# Tuning a nanobody against 8-oxo-dGTP diphosphatase

The target is 8-oxo-dGTP diphosphatase from Alteromonadales: MQQQTISIAIVRNHHEQFLISRRQAGQHLAGKWEFPGGKVENGETTENAMIRELKEEVGLTAIDYQLFDALDFQYDELHLSLHFYLVTTFAYDAVAQEGQVIKWVSGAELTEYDFPKANMSVIRRLL

The starting nanobody, numbered sequentially along its chain: DVQLVESGGGLVQPGGSLRLSCAASESIFSLYPMAWYRQGPGEQRELVAVISGSGSTFYADSVKGRFTISRDNAKNMVYLLMSNLRPEDTAVYYCNRMRGDPWGQGTQVTVSS

Predicted structure:
Amino acid sequence: MQQQTISIAIVRNHHEQFLISRRQAGQHLAGKWEFPGGKVENGETTENAMIRELKEEVGLTAIDYQLFDALDFQYDELHLSLHFYLVTTFAYDAVAQEGQVIKWVSGAELTEYDFPKANMSVIRRLL
Amino acid sequence: DVQLVESGGGLVQPGGSLRLSCAASESIFSLYPMAWYRQGPGEQRELVAVISGSGSTFYADSVKGRFTISRDNAKNMVYLLMSNLRPEDTAVYYCNRMRGDPWGQGTQVTVSS
């Protein structure tokens, strides 16, 4: 069984909007959306991975955050361990740094975007 | 909108210290992160430090280790203690809630020998 740990930043601004992104090629294609995040590296905590990925992907520095949810998802031969952090205070403005599309969306709008199934249970709890 | 008034600026020699103050007019002050920004001559306004409602802090790399942000929620005050000042710290300093509020007049800090 393969094991992979992923840290995810659910960033909420002072307007109660959430930062979402889409990495897929084709700026006009409808694709799945996601929160910033990535693989936890060897010797790295899930917390530090969240902080690192948020800065790398969108240029934000997390200041206040807390673990919001942790999920295990079994997927053929892959076991995903997902750690979702809610980030409520952060420095700088979000800027796409990896060629992705980014948006700030309200909680009501989140349900209108196509997210991976693993994220949907977290989104329902967030709202 | 909240009214924010900066004070405490002045002329200081390199290596000196100043303490800036930010007074807020709103009783809900403690609910918001507060930040100091600065704008040097001909420059864009830049973030200097943040203090969250819970007390967590952030400092820009250029000031880390030299500046300390703090707040007194009972008095609706935010402070910026600036130590080991350098000529490049010369700027107008502003405080703000990080919510798009109108900027105040700021307070001028000039570091010159």

Every structure and every effect on binding described here is a computed prediction, not a measurement.

## CDR2 and its neighbours

What happens when the starting binder takes on p.Val50Pro/p.Ser56Ala/p.Phe58Tyr, all in CDR2? The combination is predicted to weaken binding greatly. Originally, all three residues rest against target Ile63, Ser56 hydrogen-bonds to target Asp64, and Phe58 also meets target Thr61, Ala91 and Tyr92. The variant cannot be placed reliably. Alanine lacks a hydroxyl and proline may distort the backbone, but no single change can be blamed. The starting design remains the current lead.

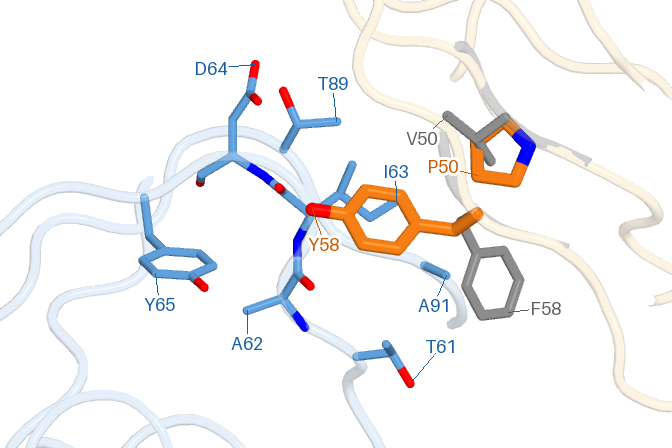
Binder p.Phe58Tyr and p.Val50Pro laid onto the earlier pose near target Thr61, Ile63 and Ala91, with old side chains gray, new ones orange and target residues blue. Throughout, dashed lines are the polar contacts of just the one model drawn; the discussion ignores those that don't recur across predictions.

How does p.Ser56Asn/p.Arg99His fare? This step is predicted to strengthen binding, and it becomes the current lead. Binder Asn56 keeps the hydrogen bond to target Asp64 and adds one to the backbone of target Ile63. In CDR3, His99 lies against target His14, as arginine did. The amide's longer reach may help, though either change could be responsible.

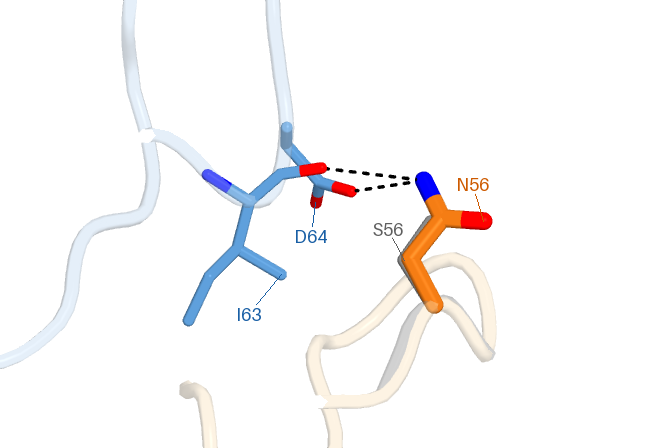
Binder p.Ser56Asn beside target Ile63 and Asp64.

What does p.Gly53Tyr do within CDR2? Predicted binding weakens, so glycine stays. The glycine only grazes target Asp64, and tyrosine finds no lasting partner. Binder Asn56 settles against that aspartate, while framework Leu47 loses touch with target Ala91. The loop may depend on glycine's backbone freedom.

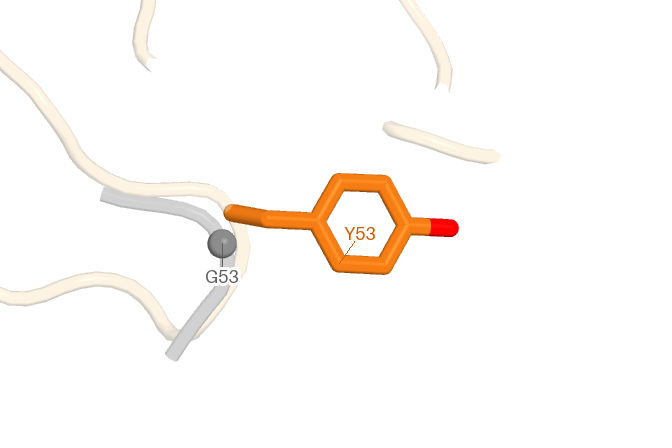
Binder p.Gly53Tyr, with no target residue near enough to draw.

And p.Ser54Gly/p.Phe58Trp? Binding is expected to weaken sharply, and the pair is dropped. No dependable pose emerges. Glycine removes the hydroxyl that bonds to target Asp64, and tryptophan may be too bulky for phenylalanine's place against target Ile63 and Tyr92. These effects cannot be separated here.

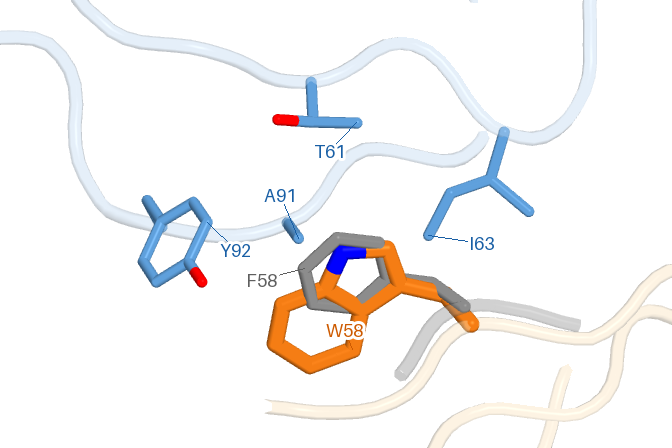
Binder p.Phe58Trp with target Thr61, Ile63, Ala91 and Tyr92.

Where does p.Ser54Asp/p.Asn56Tyr/p.Phe58Gln take the design? Modelled binding is far weaker, leaving the current lead in place. The variant's placement is uncertain, so chemistry is the only guide. Both residues replaced at 54 and 56 hydrogen-bond to target Asp64, which an incoming aspartate could repel, and glutamine gives up the aromatic surface at binder position 58.

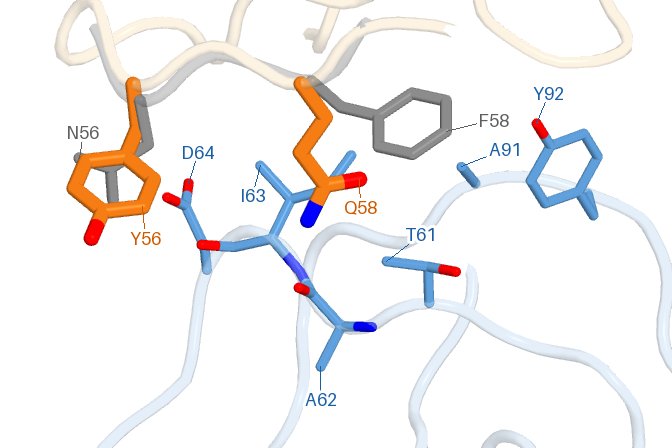
Binder p.Phe58Gln and p.Asn56Tyr laid onto the earlier pose, near target Thr61, Ile63, Asp64 and Tyr92.

What comes of adding a methyl group with p.Ser52Thr? Predicted binding is essentially unchanged, and serine is retained. Binder Ser52 hydrogen-bonds to target Asp64 and touches target Thr89. Threonine does both and also presses against target Ile63 and Asp64. The shared hydroxyl seems to matter more than the extra packing.

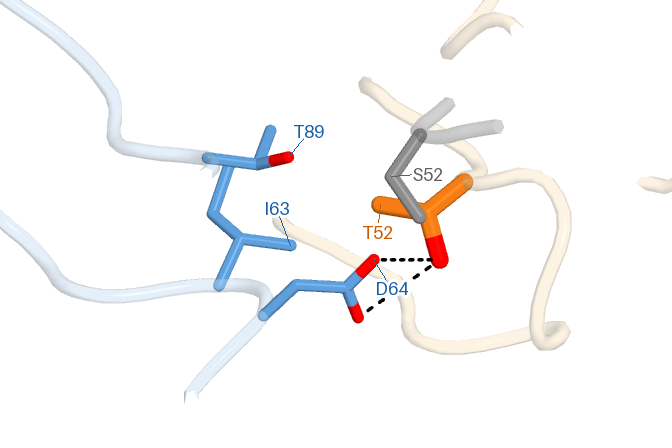
Binder p.Ser52Thr among target Ile63, Asp64 and Thr89.

## CDR3 and the strand around target Phe90

How does the binder respond to p.Met98Leu? The change is predicted to strengthen binding and joins the current lead. Methionine brushes target His14 and Phe90, and leucine just as lightly brushes target Thr89 and Phe90. Next door, binder His99 trades its contact with target His14 for one with Phe90, so leucine may act by repositioning its neighbour.

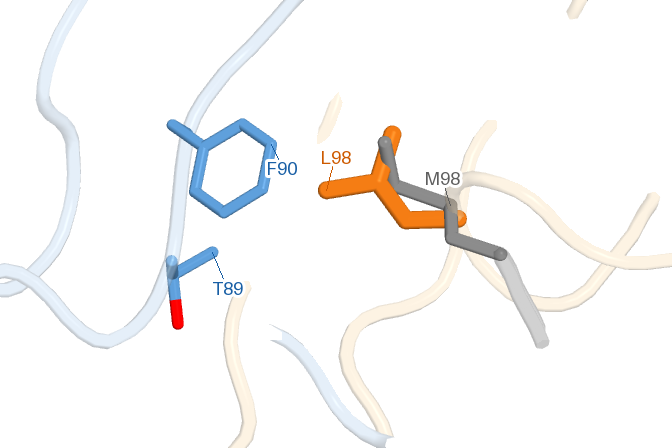
Binder p.Met98Leu near target Thr89 and Phe90.

What about p.Leu98Tyr at the same position? Computed binding weakens greatly, so leucine stays. Where leucine hardly reaches the target, tyrosine hydrogen-bonds to the backbone of target Phe90 and Tyr92 and lies against Phe90 and Ala91. These contacts do not explain the loss, a reminder that a busier interface need not be a better one.

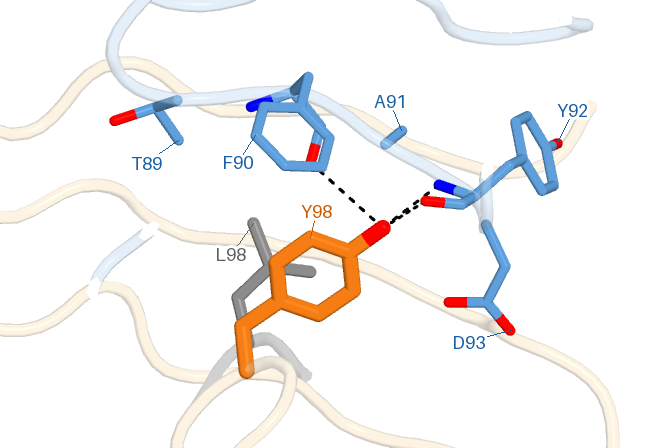
Binder p.Leu98Tyr alongside target residues Thr89 to Asp93.

What follows from p.Val50Asn/p.Ser54Asn/p.His99Gln? A large loss of binding is predicted, and none of the three is kept. In the current lead, Val50 touches target Ile63, Ser54 bonds to target Asp64, and His99 rests on target Phe90 and bonds to its backbone. The variant has no trustworthy pose. A polar amide facing the oily isoleucine is one possible cost.

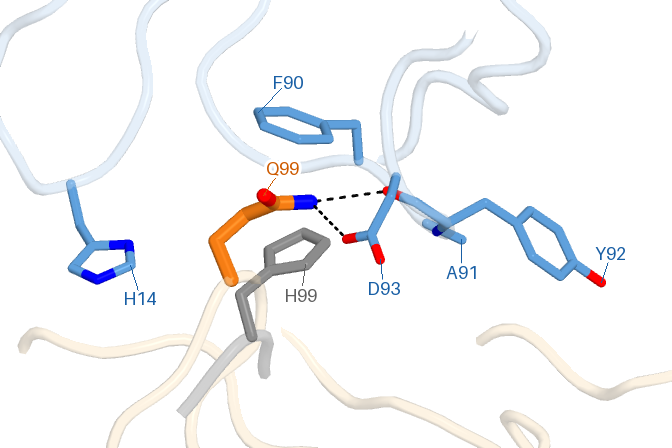
Binder p.His99Gln with target His14, Phe90 and Tyr92.

## CDR1, CDR2 and the target strands they face

How does p.Leu31Gly/p.Tyr32Asn/p.Ser54Lys compare? It is predicted to strengthen binding, and all three changes enter the current lead. CDR1 positions 31 and 32 have no persistent target contact before or after. Binder Lys54 lies against target Asp64, replacing serine's hydrogen bond. A positive charge may suit this acidic spot, but an indirect contribution from CDR1 is also possible.

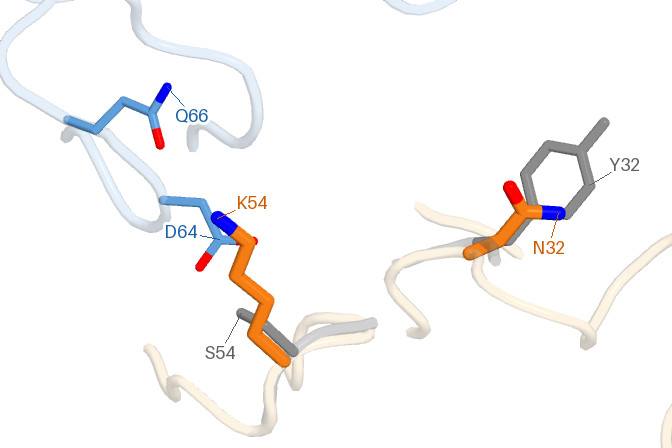
Binder p.Ser54Lys and p.Tyr32Asn with target Asp64 and Gln66.

What is the effect of p.Phe58Ile/p.Leu98Val? Predicted binding falls steeply, and the pair is set aside. Binder Ile58 still reaches target Thr61 and Ile63 but loses target Ala91 and Tyr92, and binder Leu47 also parts from Ala91. Val98, like leucine, only skims the target. The missing ring looks the likelier cause, although this step does not isolate it.

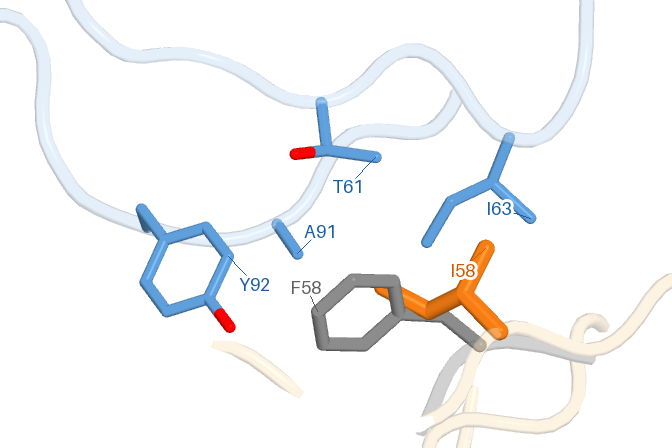
Binder p.Phe58Ile facing target Thr61, Ile63, Ala91 and Tyr92.

What if p.Ser52Asn swaps a hydroxyl for an amide? The swap is predicted to weaken binding severely and is not adopted. Serine's hydrogen bond to target Asp64 gives way to a glancing touch, and binder Lys54 loses its contact with that aspartate too. Asparagine can donate hydrogen bonds, but its geometry apparently fits less well than that of serine or threonine.

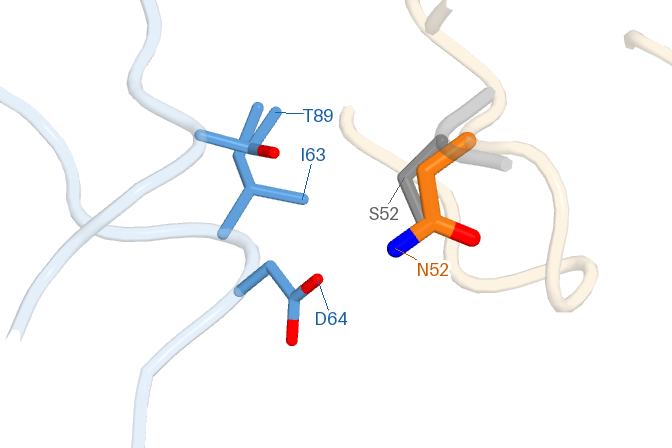
Binder p.Ser52Asn near target Ile63, Asp64 and Thr89.

How does p.Pro33Phe/p.Phe58Gly play out? Modelled binding becomes much weaker, so the current lead stands. The binder adopts a different pose. In CDR1, Pro33 had rested on target Thr89, whereas Phe33 meets target Gln2, Gln3, Gln4, Leu78 and Leu80, with a backbone hydrogen bond to Gln4. Gly58 leaves phenylalanine's patch and merely grazes target Tyr75, Asp76 and Leu78. The new contacts seem a poor substitute for the original site.

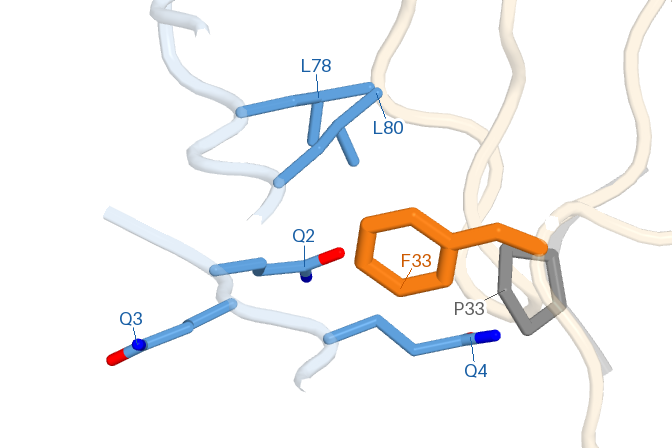
Binder p.Pro33Phe by target Gln2, Gln3, Gln4, Leu78 and Leu80, with the old binder laid onto the new pose.

And p.Ser52Gln/p.Asn56Ser/p.Phe58Leu? Together they are expected to weaken binding greatly, and they are discarded. No reliable arrangement is found. The step alters both binder residues that now hydrogen-bond to target Asp64 and removes the ring spanning target Ile63 and Tyr92, so polar and nonpolar contacts may suffer together.

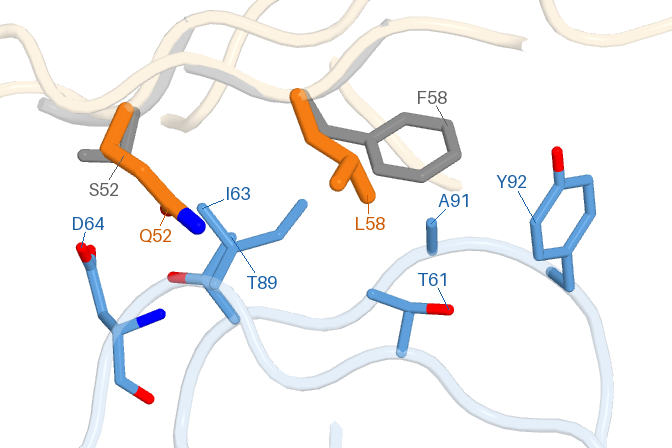
Binder p.Phe58Leu and p.Ser52Gln laid onto the earlier pose, near target Ile63, Asp64, Thr89 and Tyr92.

What happens with p.Ser52Gly? Predicted binding drops sharply, and serine stays. Glycine scarcely reaches target Asp64, and binder His99 loses a hydrogen bond to the backbone of target Tyr92. Binder Asn56 gains packing against target Ile63 and a bond to its backbone, apparently without compensating. With the threonine and asparagine results, this suggests that position 52 needs a hydroxyl close to the backbone.

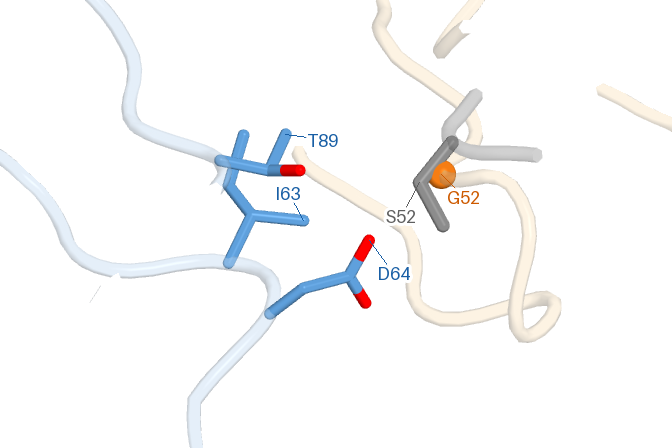
Binder p.Ser52Gly with target Ile63, Asp64 and Thr89.

## Around target Tyr92, Asp64 and Thr89

How does p.His99Val affect CDR3? It is predicted to weaken binding, so histidine remains. Histidine lies against target Phe90 and bonds to the backbone of target Tyr92, while valine touches only target His14. Valine's side chain offers neither a flat ring nor a hydrogen-bonding group, which may account for the difference.

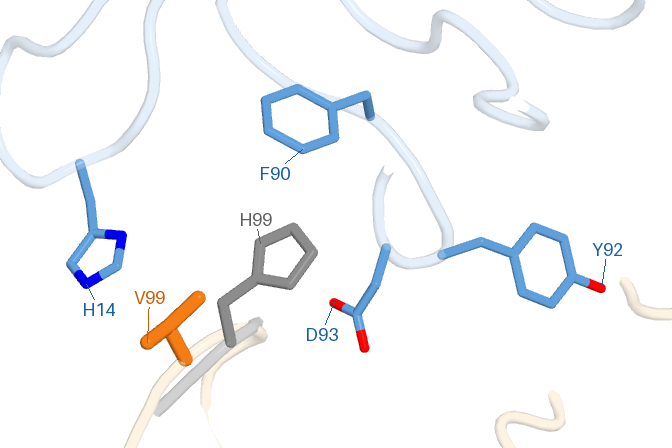
Binder p.His99Val among target His14, Phe90, Tyr92 and Asp93.

What does p.Asn56Tyr do on its own? Computed binding weakens, and asparagine is kept. Tyrosine leans on target Asp64 without asparagine's hydrogen bond, and binder Ser52 loses its bond to the same residue. Binder Lys54 gains a salt bridge to that aspartate, but the charge pair seems not to repay the lost bonds.

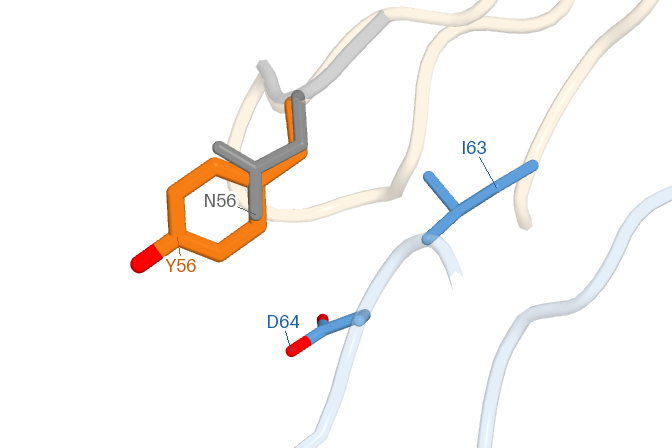
Binder p.Asn56Tyr beside target Ile63 and Asp64.

What results when p.Pro33Ile/p.Val50Ala/p.Leu98Phe alters all three CDRs? Binding is predicted to weaken greatly, and the current lead is unchanged. The variant cannot be positioned with confidence. The changes could disturb the fit of binder Pro33 on target Thr89 and binder Val50 on target Ile63. They also put a ring at the lightly engaged position 98, where tyrosine fared poorly, but each change's share is unknown.

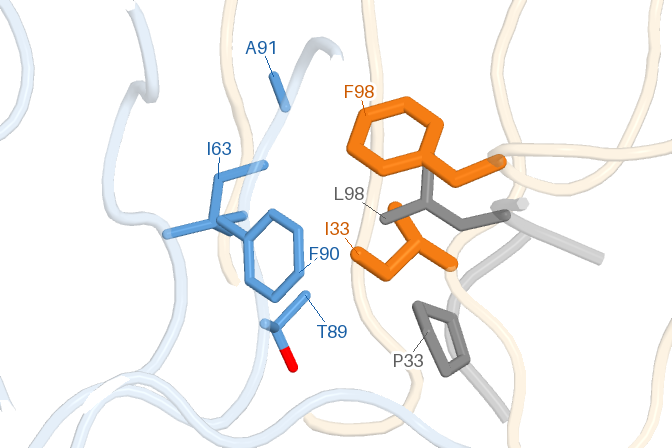
Binder p.Leu98Phe and p.Pro33Ile with target Ile63, Thr89, Phe90 and Ala91.

## The interface as a whole

The best design carries p.Leu31Gly/p.Tyr32Asn/p.Ser54Lys/p.Ser56Asn/p.Met98Leu/p.Arg99His. It has a confidently modelled interface and is predicted to bind far more strongly than the starting nanobody.

Its sequence: DVQLVESGGGLVQPGGSLRLSCAASESIFSGNPMAWYRQGPGEQRELVAVISGKGNTFYADSVKGRFTISRDNAKNMVYLLMSNLRPEDTAVYYCNRLHGDPWGQGTQVTVSS

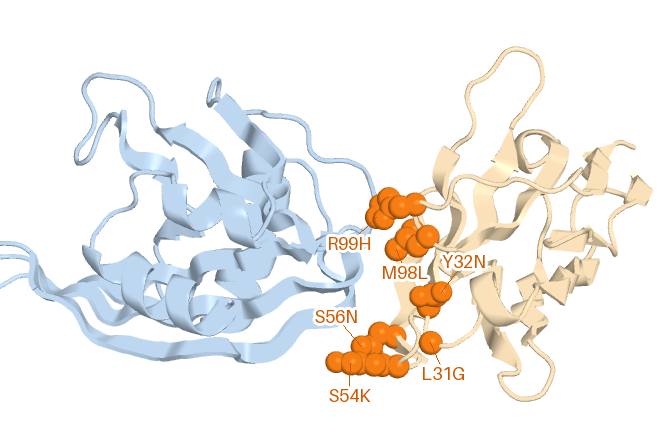
The whole final complex, with the target pale blue, the binder pale orange and side chains that differ from the start as orange spheres.

The predictions favor compact hydrogen-bond donors around target Asp64: serine or threonine at binder position 52 and asparagine at 56, with glycine at 53. Lysine at 54 fits beside them, though its benefit appears only together with the CDR1 changes.

They also favor nonpolar packing nearby, with binder Phe58 spanning target Thr61, Ile63, Ala91 and Tyr92. Around it, binder Val50 meets target Ile63, binder Leu47 meets target Ala91 and Tyr92, and binder Pro33 meets target Thr89. In CDR3, the preferred pair is Leu98 and His99, with the histidine engaging target Phe90 and the Tyr92 backbone.

For predicted binding, the changes to avoid are removing the hydroxyl at binder position 52, placing tyrosine at 53, 56 or 98, and placing valine at 99. Replacing Pro33, Val50 or Phe58 also looks risky: every such step greatly weakens predicted binding, although each includes other changes.